# A minibinder against a cytidine deaminase-like protein from Imitervirales

The binder covers the C-terminal strand of a cytidine deaminase-like superfamily protein from Imitervirales, along with the end of the preceding helix and nearby charged side chains. All structures and binding outcomes here are computational predictions, untested by experiment.

Target: MNSSPKQENVPSWDEYFLNIAKEVSVRSIDPSTKHGCVLVDQDNRIIATGYNGPVSGIPHELIDFTRPNKYTWMCHAEQNALCFARCDLRGATAYITGRPCAPCFRQMLQSGITRIVYGSVNSVCISDYDAKACDMMAQSKGVTMVKYDV

Starting binder, 91 residues: GERPQSTTLIVRHRGRVIEVTVNFPVRDGEPESVARLRAALKALGDIGLIPDYRPPKNAAEAKAALRAFAARRGRDADELYRQIMRGELDL

Structure prediction before any mutation:
């Protein structure tokens, strides 16, 4: 069992779902950075996906895509995935193309997510304070953080 | 009692760099080396490198788990232990 060919020819679950998050991000219309998120249950079934973009149904001609104004209009990939989930997220894993910001991080923890796996697509600089607060929240809740260099 | 503690392990595996931070309780009076080893084993389980991972109950179980992990990979358990104590693991 442990020496099966499966391990040598098949990506790990983390790599598999990070690759899916990257493909999800391709749908983003953000002119600068595209992000994707995949929420996965404890049986490795996809619960929901999301990519960064404006609220669904808003005509794009109303949206100001210039910086910094575009940020008012855009939902983060994680935020969208959380909003689209239709089942219990307690114990789920979030796979994200880049490091989550503090607001998205809080929302994932509040939903009951216990593993956050992210890649190296950079987006917004996180302040030292926000980084430390997120670390303390993860420590308090027993959340595992995994960063891949992809 | 117990208290939460963060442990970060940097794992190099199949050309990837994986930074794993685990947060779980450390027991009162537990030697730091045993806590680090338990954290490293949990980190390896969390990224799928110990598919039948079970939390070790004591230092002897933790050391046995590391020896088994090393044996499956044709590696020297003492070398991997020293890497874990440095917060790193090159697989």
């Amino acid at each position: 069992m442990n020496s099966s060919p499966k391990q040598e020819n098949v990506p790990s679950w983390d790599e598999y779902f990070l690759n899916i998050a990257k493909e999800v991000s391709v749908r983003s219309i953000d002119p600068s950075t595209k992000h994707g998120c995949v929420l996965v249950d404890q049986d490795n079934r996809i619960i929901a996906t999301g990519y960064n973009g404006p609220v669904s149904g808003i005509p794009h001609e109303l949206i100001d895509f210039t910086r910094p104004n575009k940020y008012t209009w855009m939902c983060h990939a994680e935020q969208n995935a959380l909003c689209f989930a239709r089942c219990d997220l307690r114990g789920a894993t979030a796979y994200i193309t880049g490091r989550p910001c503090a607001p998205c991080f809080r929302q994932m923890l509040q939903s009951g997510i216990t593993r956050i796996v992210y890649g190296s697509v950079n987006s917004v600089c996180i302040s030292d304070y926000d980084a430390k607060a997120c670390d303390m929240m993860a420590q308090s809740k027993g959340v595992t953080m995994v960063k891949y260099d992809v | 009692g117990e208290r939460p503690q963060s442990t970060t392990l940097i794992v190099r595996h199949r050309g990837r760099v994986i930074e794993v931070t685990v947060n779980f309780p450390v027991r009162d009076g537990e030697p730091e080396s045993v806590a680090r080893l338990r954290a490293a084993l949990k980190a390896l389980g969390d990224i799928g490198l110990i598919p039948d991972y079970r939390p070790p109950k004591n230092a002897a179980e933790a050391k046995a788990a590391l020896r088994a992990f090393a044996a499956r990979r044709g590696r020297d358990a003492d070398e991997l232990y020293r890497q874990i104590m440095r917060g790193e693991l090159d697989l």

Strand 2 of the binder pairs with the target's strand through backbone hydrogen bonds, from binder V17, E19 and T21 to target D149, K147 and M145. Binder helix 1 lies against target R115, T144 and V146. Each candidate carries edits to the baseline, the best binder so far, which is initially the starting design.

## The paired strand and helix 1

When R14M+I18A+D46G is introduced into the baseline, predicted binding declines sharply. No reliable pose emerges, so the new contacts are unknown. In the baseline, binder I18 packs against target Y148, D46 hydrogen-bonds to target R115 and T144, and loop residue R14 only grazes the target. Trimming both I18 and D46 plausibly removes too much support.

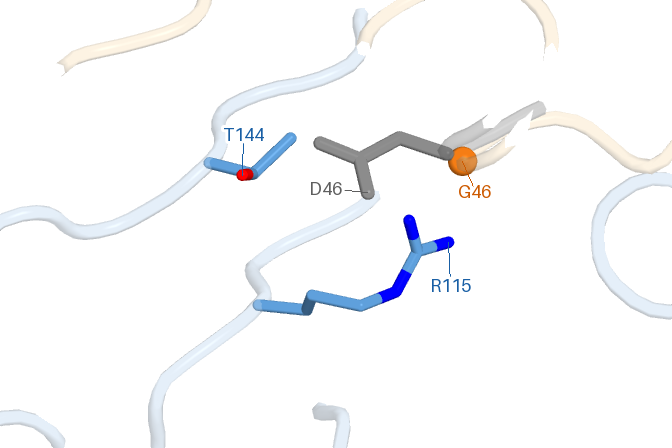
D46G beside target R115 and T144, with the old side chain in gray, the new in orange and target residues in blue. Throughout, dashed lines are the polar contacts of just the one model drawn; only those that persist from model to model count as bonds in the text.

P4D+V17I+I18Y leaves the predicted hold on the target much looser, again without a dependable pose. A tyrosine may fit poorly where binder I18 meets target Y148, but the edits to strand-pairing V17 and peripheral P4 could also contribute.

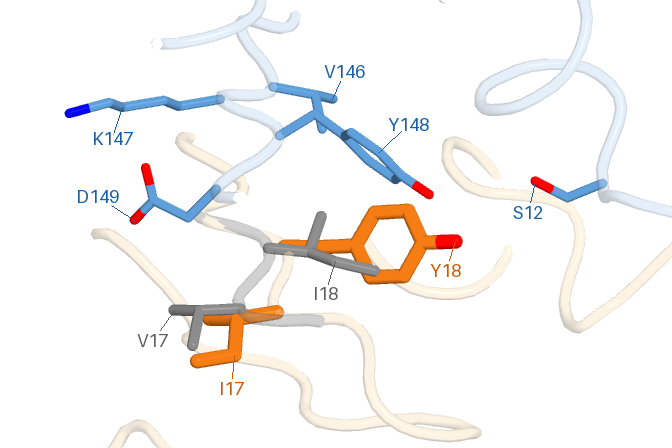
I18Y and V17I with target S12, V146, K147, Y148 and D149.

In the P4S+D46A+G48R variant, the predicted interaction is greatly weakened. Binder A46 retains the backbone hydrogen bond to target R115 but loses T144, while S4 only brushes target Q139, as the proline does. The new R48 packs on target W13, forms a salt bridge with D14 and hydrogen-bonds to N44 and Y95. It also approaches target R115, and repulsion between these positive charges may offset the gains.

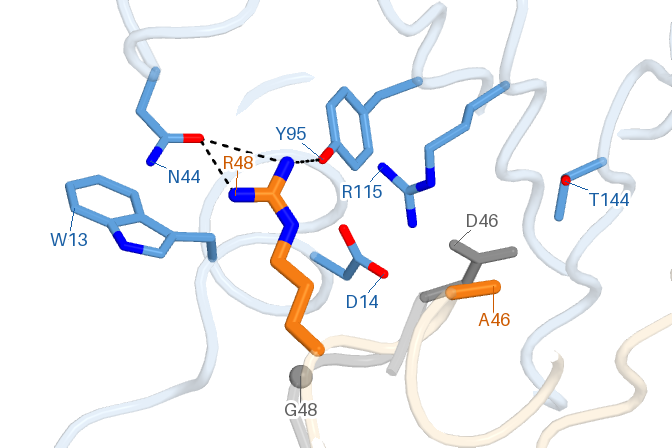
G48R and D46A with target W13, D14, N44, Y95, R115 and T144.

With Q5E+V17T+D46T, predicted binding holds steady, and the baseline stays. Binder T17 keeps valine's contacts with target D149, consistent with their shared branched shape and a pairing made through the backbone. T46 exchanges the hydrogen bond to target T144 for a further one to R115. Binder E19 gains packing on target K147, and position 5 remains marginal.

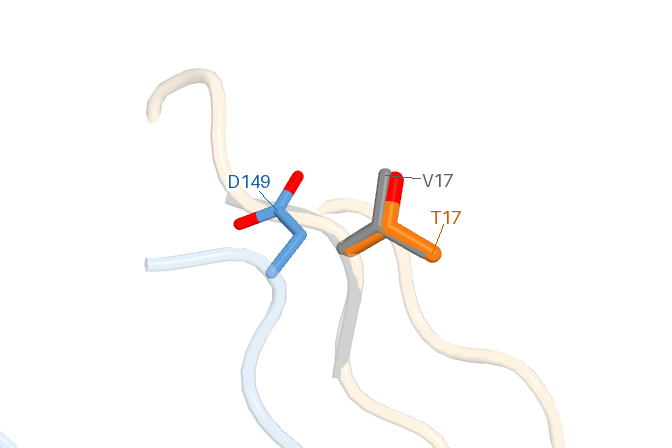
V17T beside target D149.

R3H+T7H+D46S leaves the predicted hold tighter, and this candidate becomes the baseline. Binder S46 gives up target T144 and bonds to R115 through both backbone and side chain. A small hydroxyl group may suit this spot, although threonine bonds similarly without a net gain. The strand 1 histidines make no lasting target contact, but their share cannot be separated from the serine's.

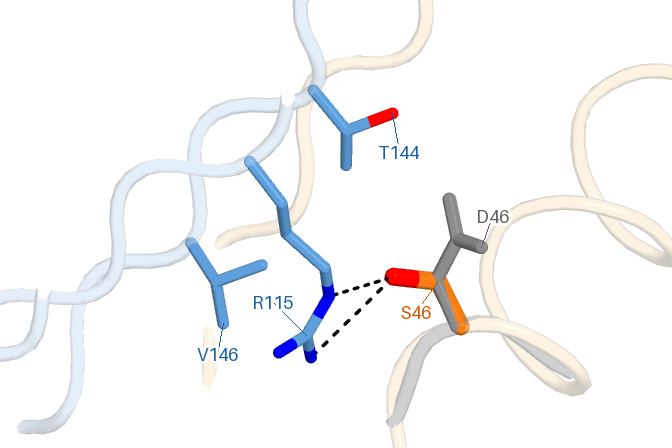
D46S with target R115, T144 and V146.

## Strand 2 and the adjoining loop

In the I18G+E19R variant, the predicted interaction is far weaker, and no trustworthy pose is found. Glycine removes the binder side chain that rests on target Y148 and generally destabilizes strands. Arginine at 19 may also bring a positive charge close to target K147.

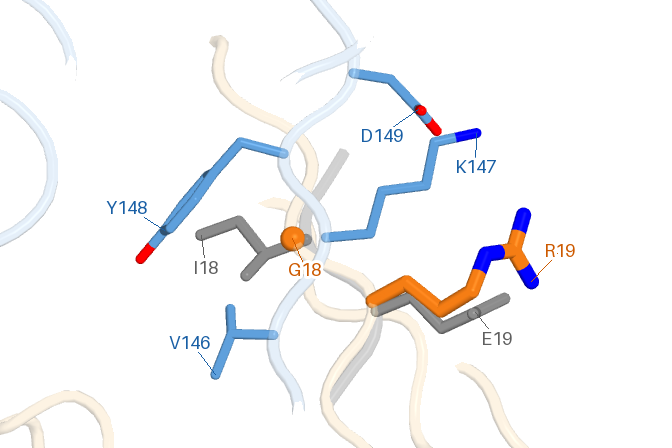
E19R and I18G with target V146, K147, Y148 and D149.

When G15A+R16H+V17N is introduced, predicted binding falls steeply. The binder adopts a different pose, in which A15 and H16 have no stable target contact. The salt bridge from binder R16 to target E15 is gone, and N17 only skims target D149 and V150 instead of pairing with the strand. This end of strand 2 appears to help fix the binder's position.

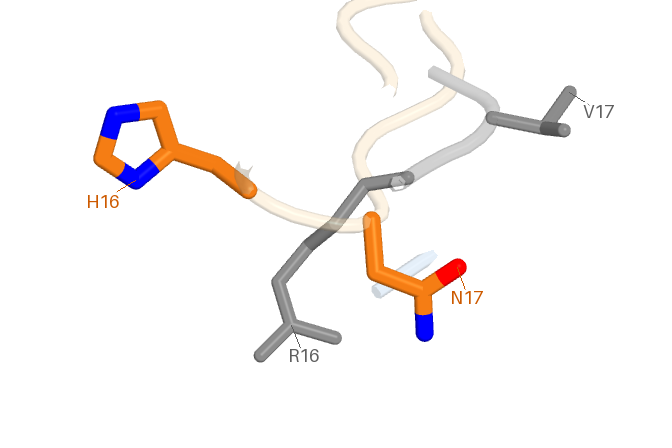
V17N and R16H, with the old binder laid onto the new pose and no target residue close enough to draw.

P4S+I18M+E19Q leaves the predicted hold about as it was, and the edits are not kept. Binder M18 still packs on target Y148 and Q19 keeps the backbone bond to K147, suggesting that similar side chains are tolerated. New hydrogen bonds from binder S4 to target Q139, and extra contacts from binder R14 and R16, bring no net benefit.

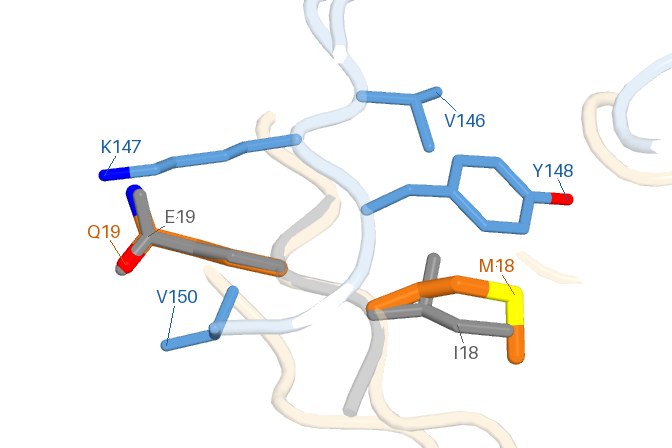
E19Q and I18M with target V146, K147, Y148 and V150.

## Strand 1, helix 1 and the strand pairing

In the L9F+V34T variant, the predicted interaction is strengthened, and both edits enter the baseline. Neither position, in strand 1 and helix 1 respectively, touches the target consistently, and binder N23 even loses a hydrogen bond to the backbone of target A138. The contacts do not explain the gain, which may arise within the binder's own fold.

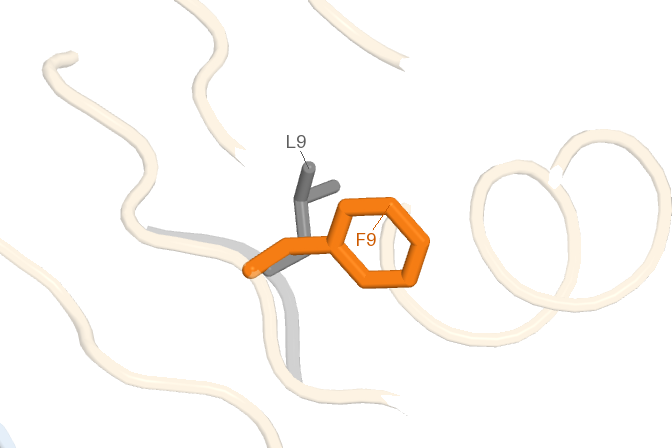
L9F, with no target residue close enough to draw.

When R16P+I18L+I47M is introduced, predicted binding declines. Binder P16 packs on target Y148 but forfeits the salt bridges that arginine now makes with E15 and D149. L18 reaches target V146 as well as Y148, whereas M47 loses isoleucine's packing on V146. Binder S46 also drops its side-chain bond to target R115. The added packing seems not to repay these losses.

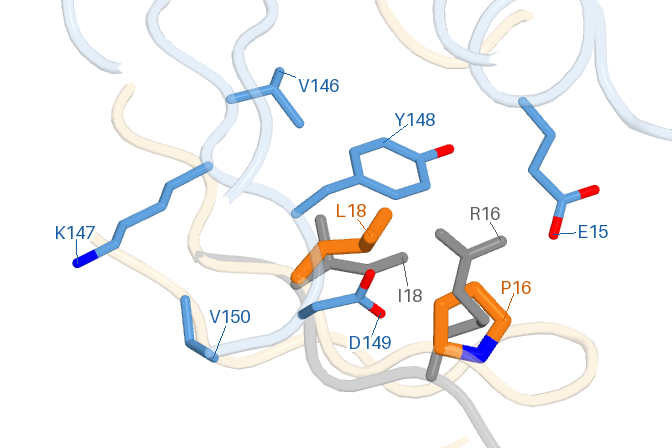
I18L and R16P with target E15, V146, K147, Y148, D149 and V150.

Q5E+D76S leaves the predicted hold essentially unchanged, so the baseline stands. Binder position 5 only grazes target Q139 with either side chain, and loop position 76 has no persistent target contact.

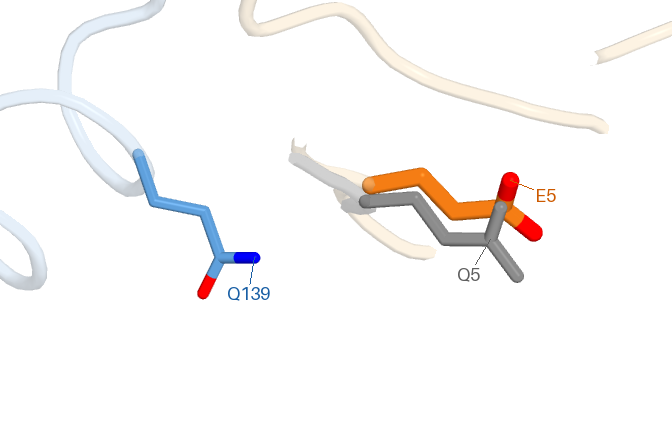
Q5E beside target Q139.

## The end of the target helix

In the S6A+V22I+N23D variant, the predicted interaction is greatly weakened. In the baseline, binder N23 packs against target A138, Q139 and G142 and hydrogen-bonds to the backbone of V143. Aspartate makes only glancing contact, perhaps because it cannot donate a hydrogen bond and is disfavored near the carbonyls ending a helix. Binder A6 loses serine's bond to target Q139, and P4 loses its packing there, while I22 gains packing on target T144.

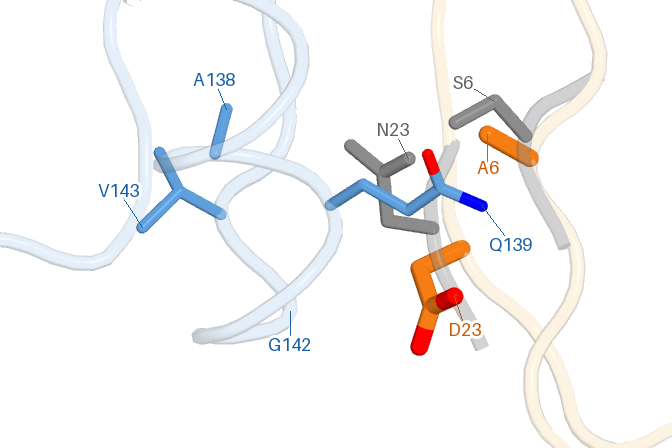
N23D and S6A with target A138, Q139, G142 and V143.

When V20I+T21I+N23Q is introduced, predicted binding drops sharply. Yet binder Q23 retains asparagine's contacts, I20 still packs on target V146, and I21 adds packing on target M145. The only evident loss is the side-chain bond from binder S46 to target R115. The contacts explain little, though larger side chains may crowd the interface.

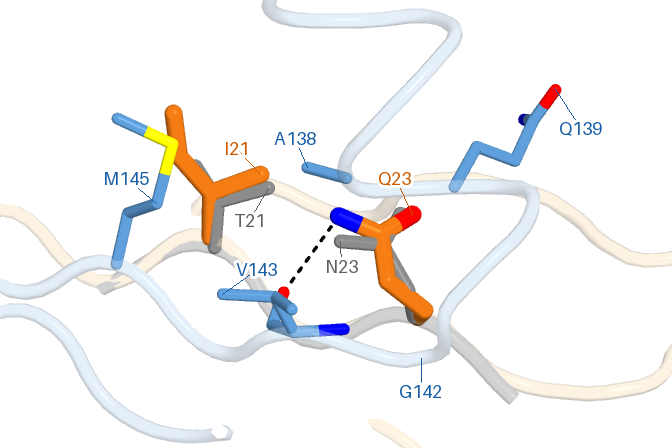
N23Q and T21I with target A138, Q139, G142, V143 and M145.

## The two ends of strand 2

S6F+R16W+V17I leaves the predicted hold much looser. Binder W16 packs broadly on target E15, Y148, D149 and V150 and hydrogen-bonds to E15, but cannot form arginine's salt bridges. I17 loses the baseline's backbone bond to target V150, and F6 replaces a hydrogen bond to target Q139 with packing. Binder P4 and N23 also lose contacts, suggesting that both ends are disturbed.

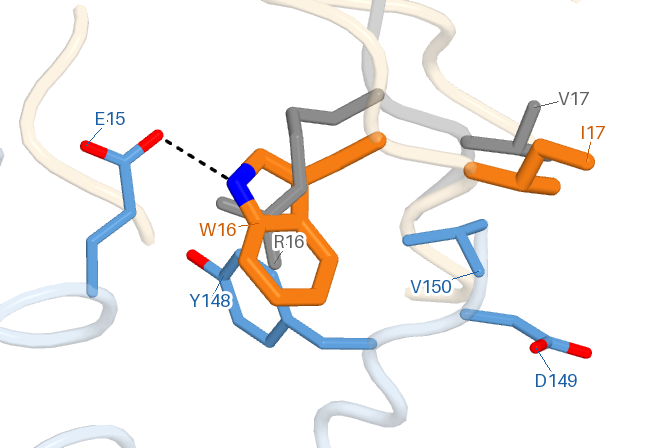
R16W and V17I with target E15, Y148, D149 and V150.

In the P4I+R14H+E19H variant, the predicted interaction is far weaker. Binder H19 keeps the strand pairing and adds a hydrogen bond to target D149, and I4 adds a backbone bond to target Q139. However, H14 loses arginine's bond to the backbone of target E8, and binder S6 no longer bonds to target Q139. These peripheral bonds may matter more than the new ones.

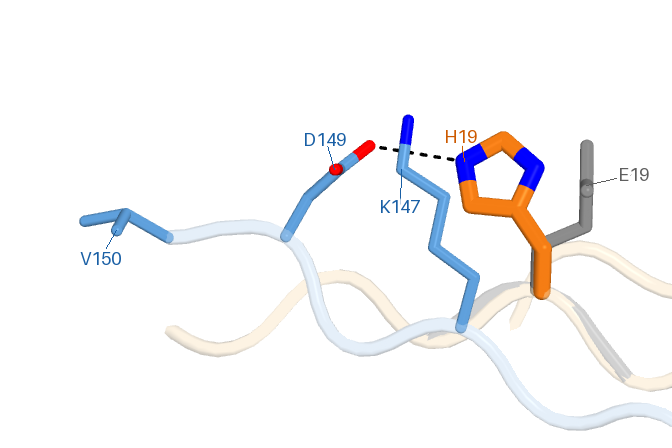
E19H with target K147, D149 and V150.

When R14G+E19L+V22F is introduced, predicted binding again declines steeply. Binder G14 loses the bond to target E8, while L19 preserves the backbone pairing. F22 packs on target T144, but its bulk may displace neighboring binder N23, which loses packing on target A138 and G142 despite a new bond to the Q139 backbone. Binder P4 also stops packing on Q139.

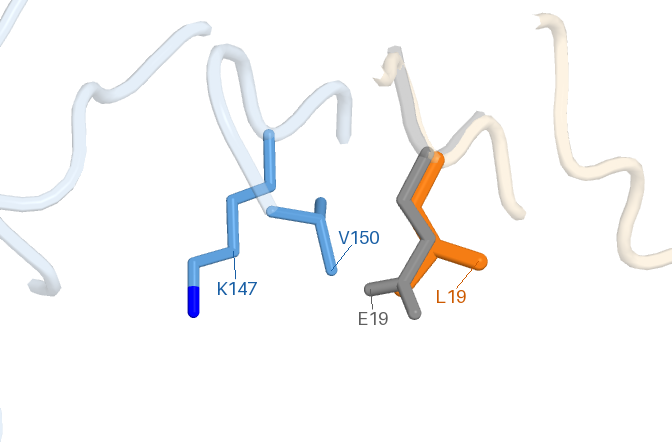
E19L with target K147 and V150.

R16F+K42Q leaves the predicted hold looser. Binder F16 packs on target E15, Y148 and V150 in place of arginine's salt bridges, while helix position 42 only brushes target T144 either way. The lost charge pairing is the likelier cause, in keeping with the histidine, proline and tryptophan candidates.

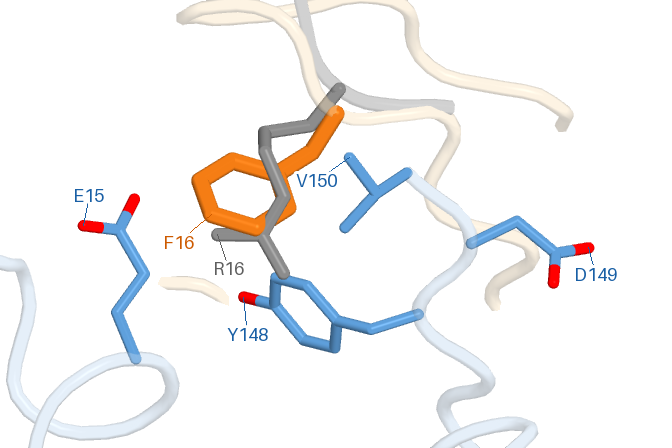
R16F with target E15, Y148, D149 and V150.

## From strand 2 into helix 1

In the F24M+R27P+E32P variant, the predicted interaction is strengthened, and the edits are carried forward. None of these binder positions makes steady contact with the target before or after. The prolines might stiffen the passage from strand to helix, but the contacts offer no explanation.

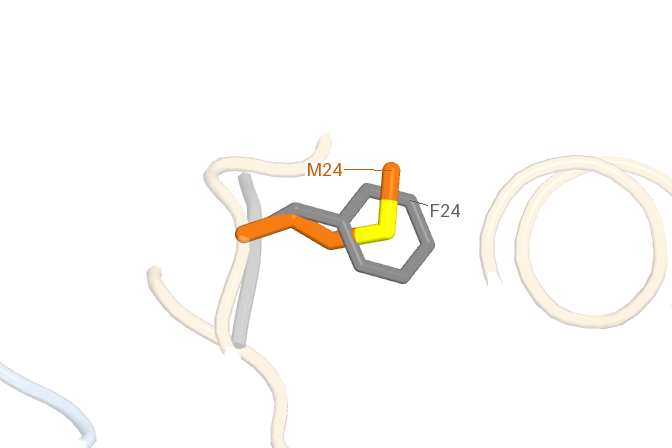
F24M, with no target residue close enough to draw.

## What the predictions favor

The best design carries R3H+T7H+L9F+F24M+R27P+E32P+V34T+D46S. Its interface is confidently modelled, and its predicted binding is far better than that of the starting design.

Final binder: GEHPQSHTFIVRHRGRVIEVTVNMPVPDGEPPSTARLRAALKALGSIGLIPDYRPPKNAAEAKAALRAFAARRGRDADELYRQIMRGELDL

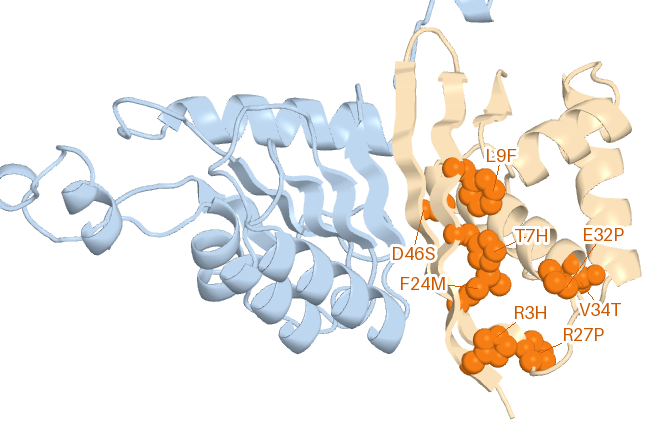
The final complex, with the target in pale blue, the binder in pale orange and side chains that differ from the start as orange spheres.

Of the retained edits, only D46S contacts the target, so the binder's own fold may matter too. Because edits come in groups, preferences at single positions remain inferences.

The predictions favor an intact strand pairing from binder V17, E19 and T21 to target M145, K147, D149 and V150. Medium-sized hydrophobic side chains belong beside it, with binder I18 (or methionine) on target Y148, and binder V20 and I47 on target V146. Binder R16 and R14 supply positive charge, both reaching target E15 and R16 also D149. A small hydroxyl side chain at binder 46 suits target R115, while binder N23, S6 and P4 fit the helix end around target Q139.

The predictions argue against replacing either of those arginines, placing a tiny or aromatic residue at binder 18, enlarging binder positions 20 to 23, putting an acid at 23, or bringing positive charge near target R115.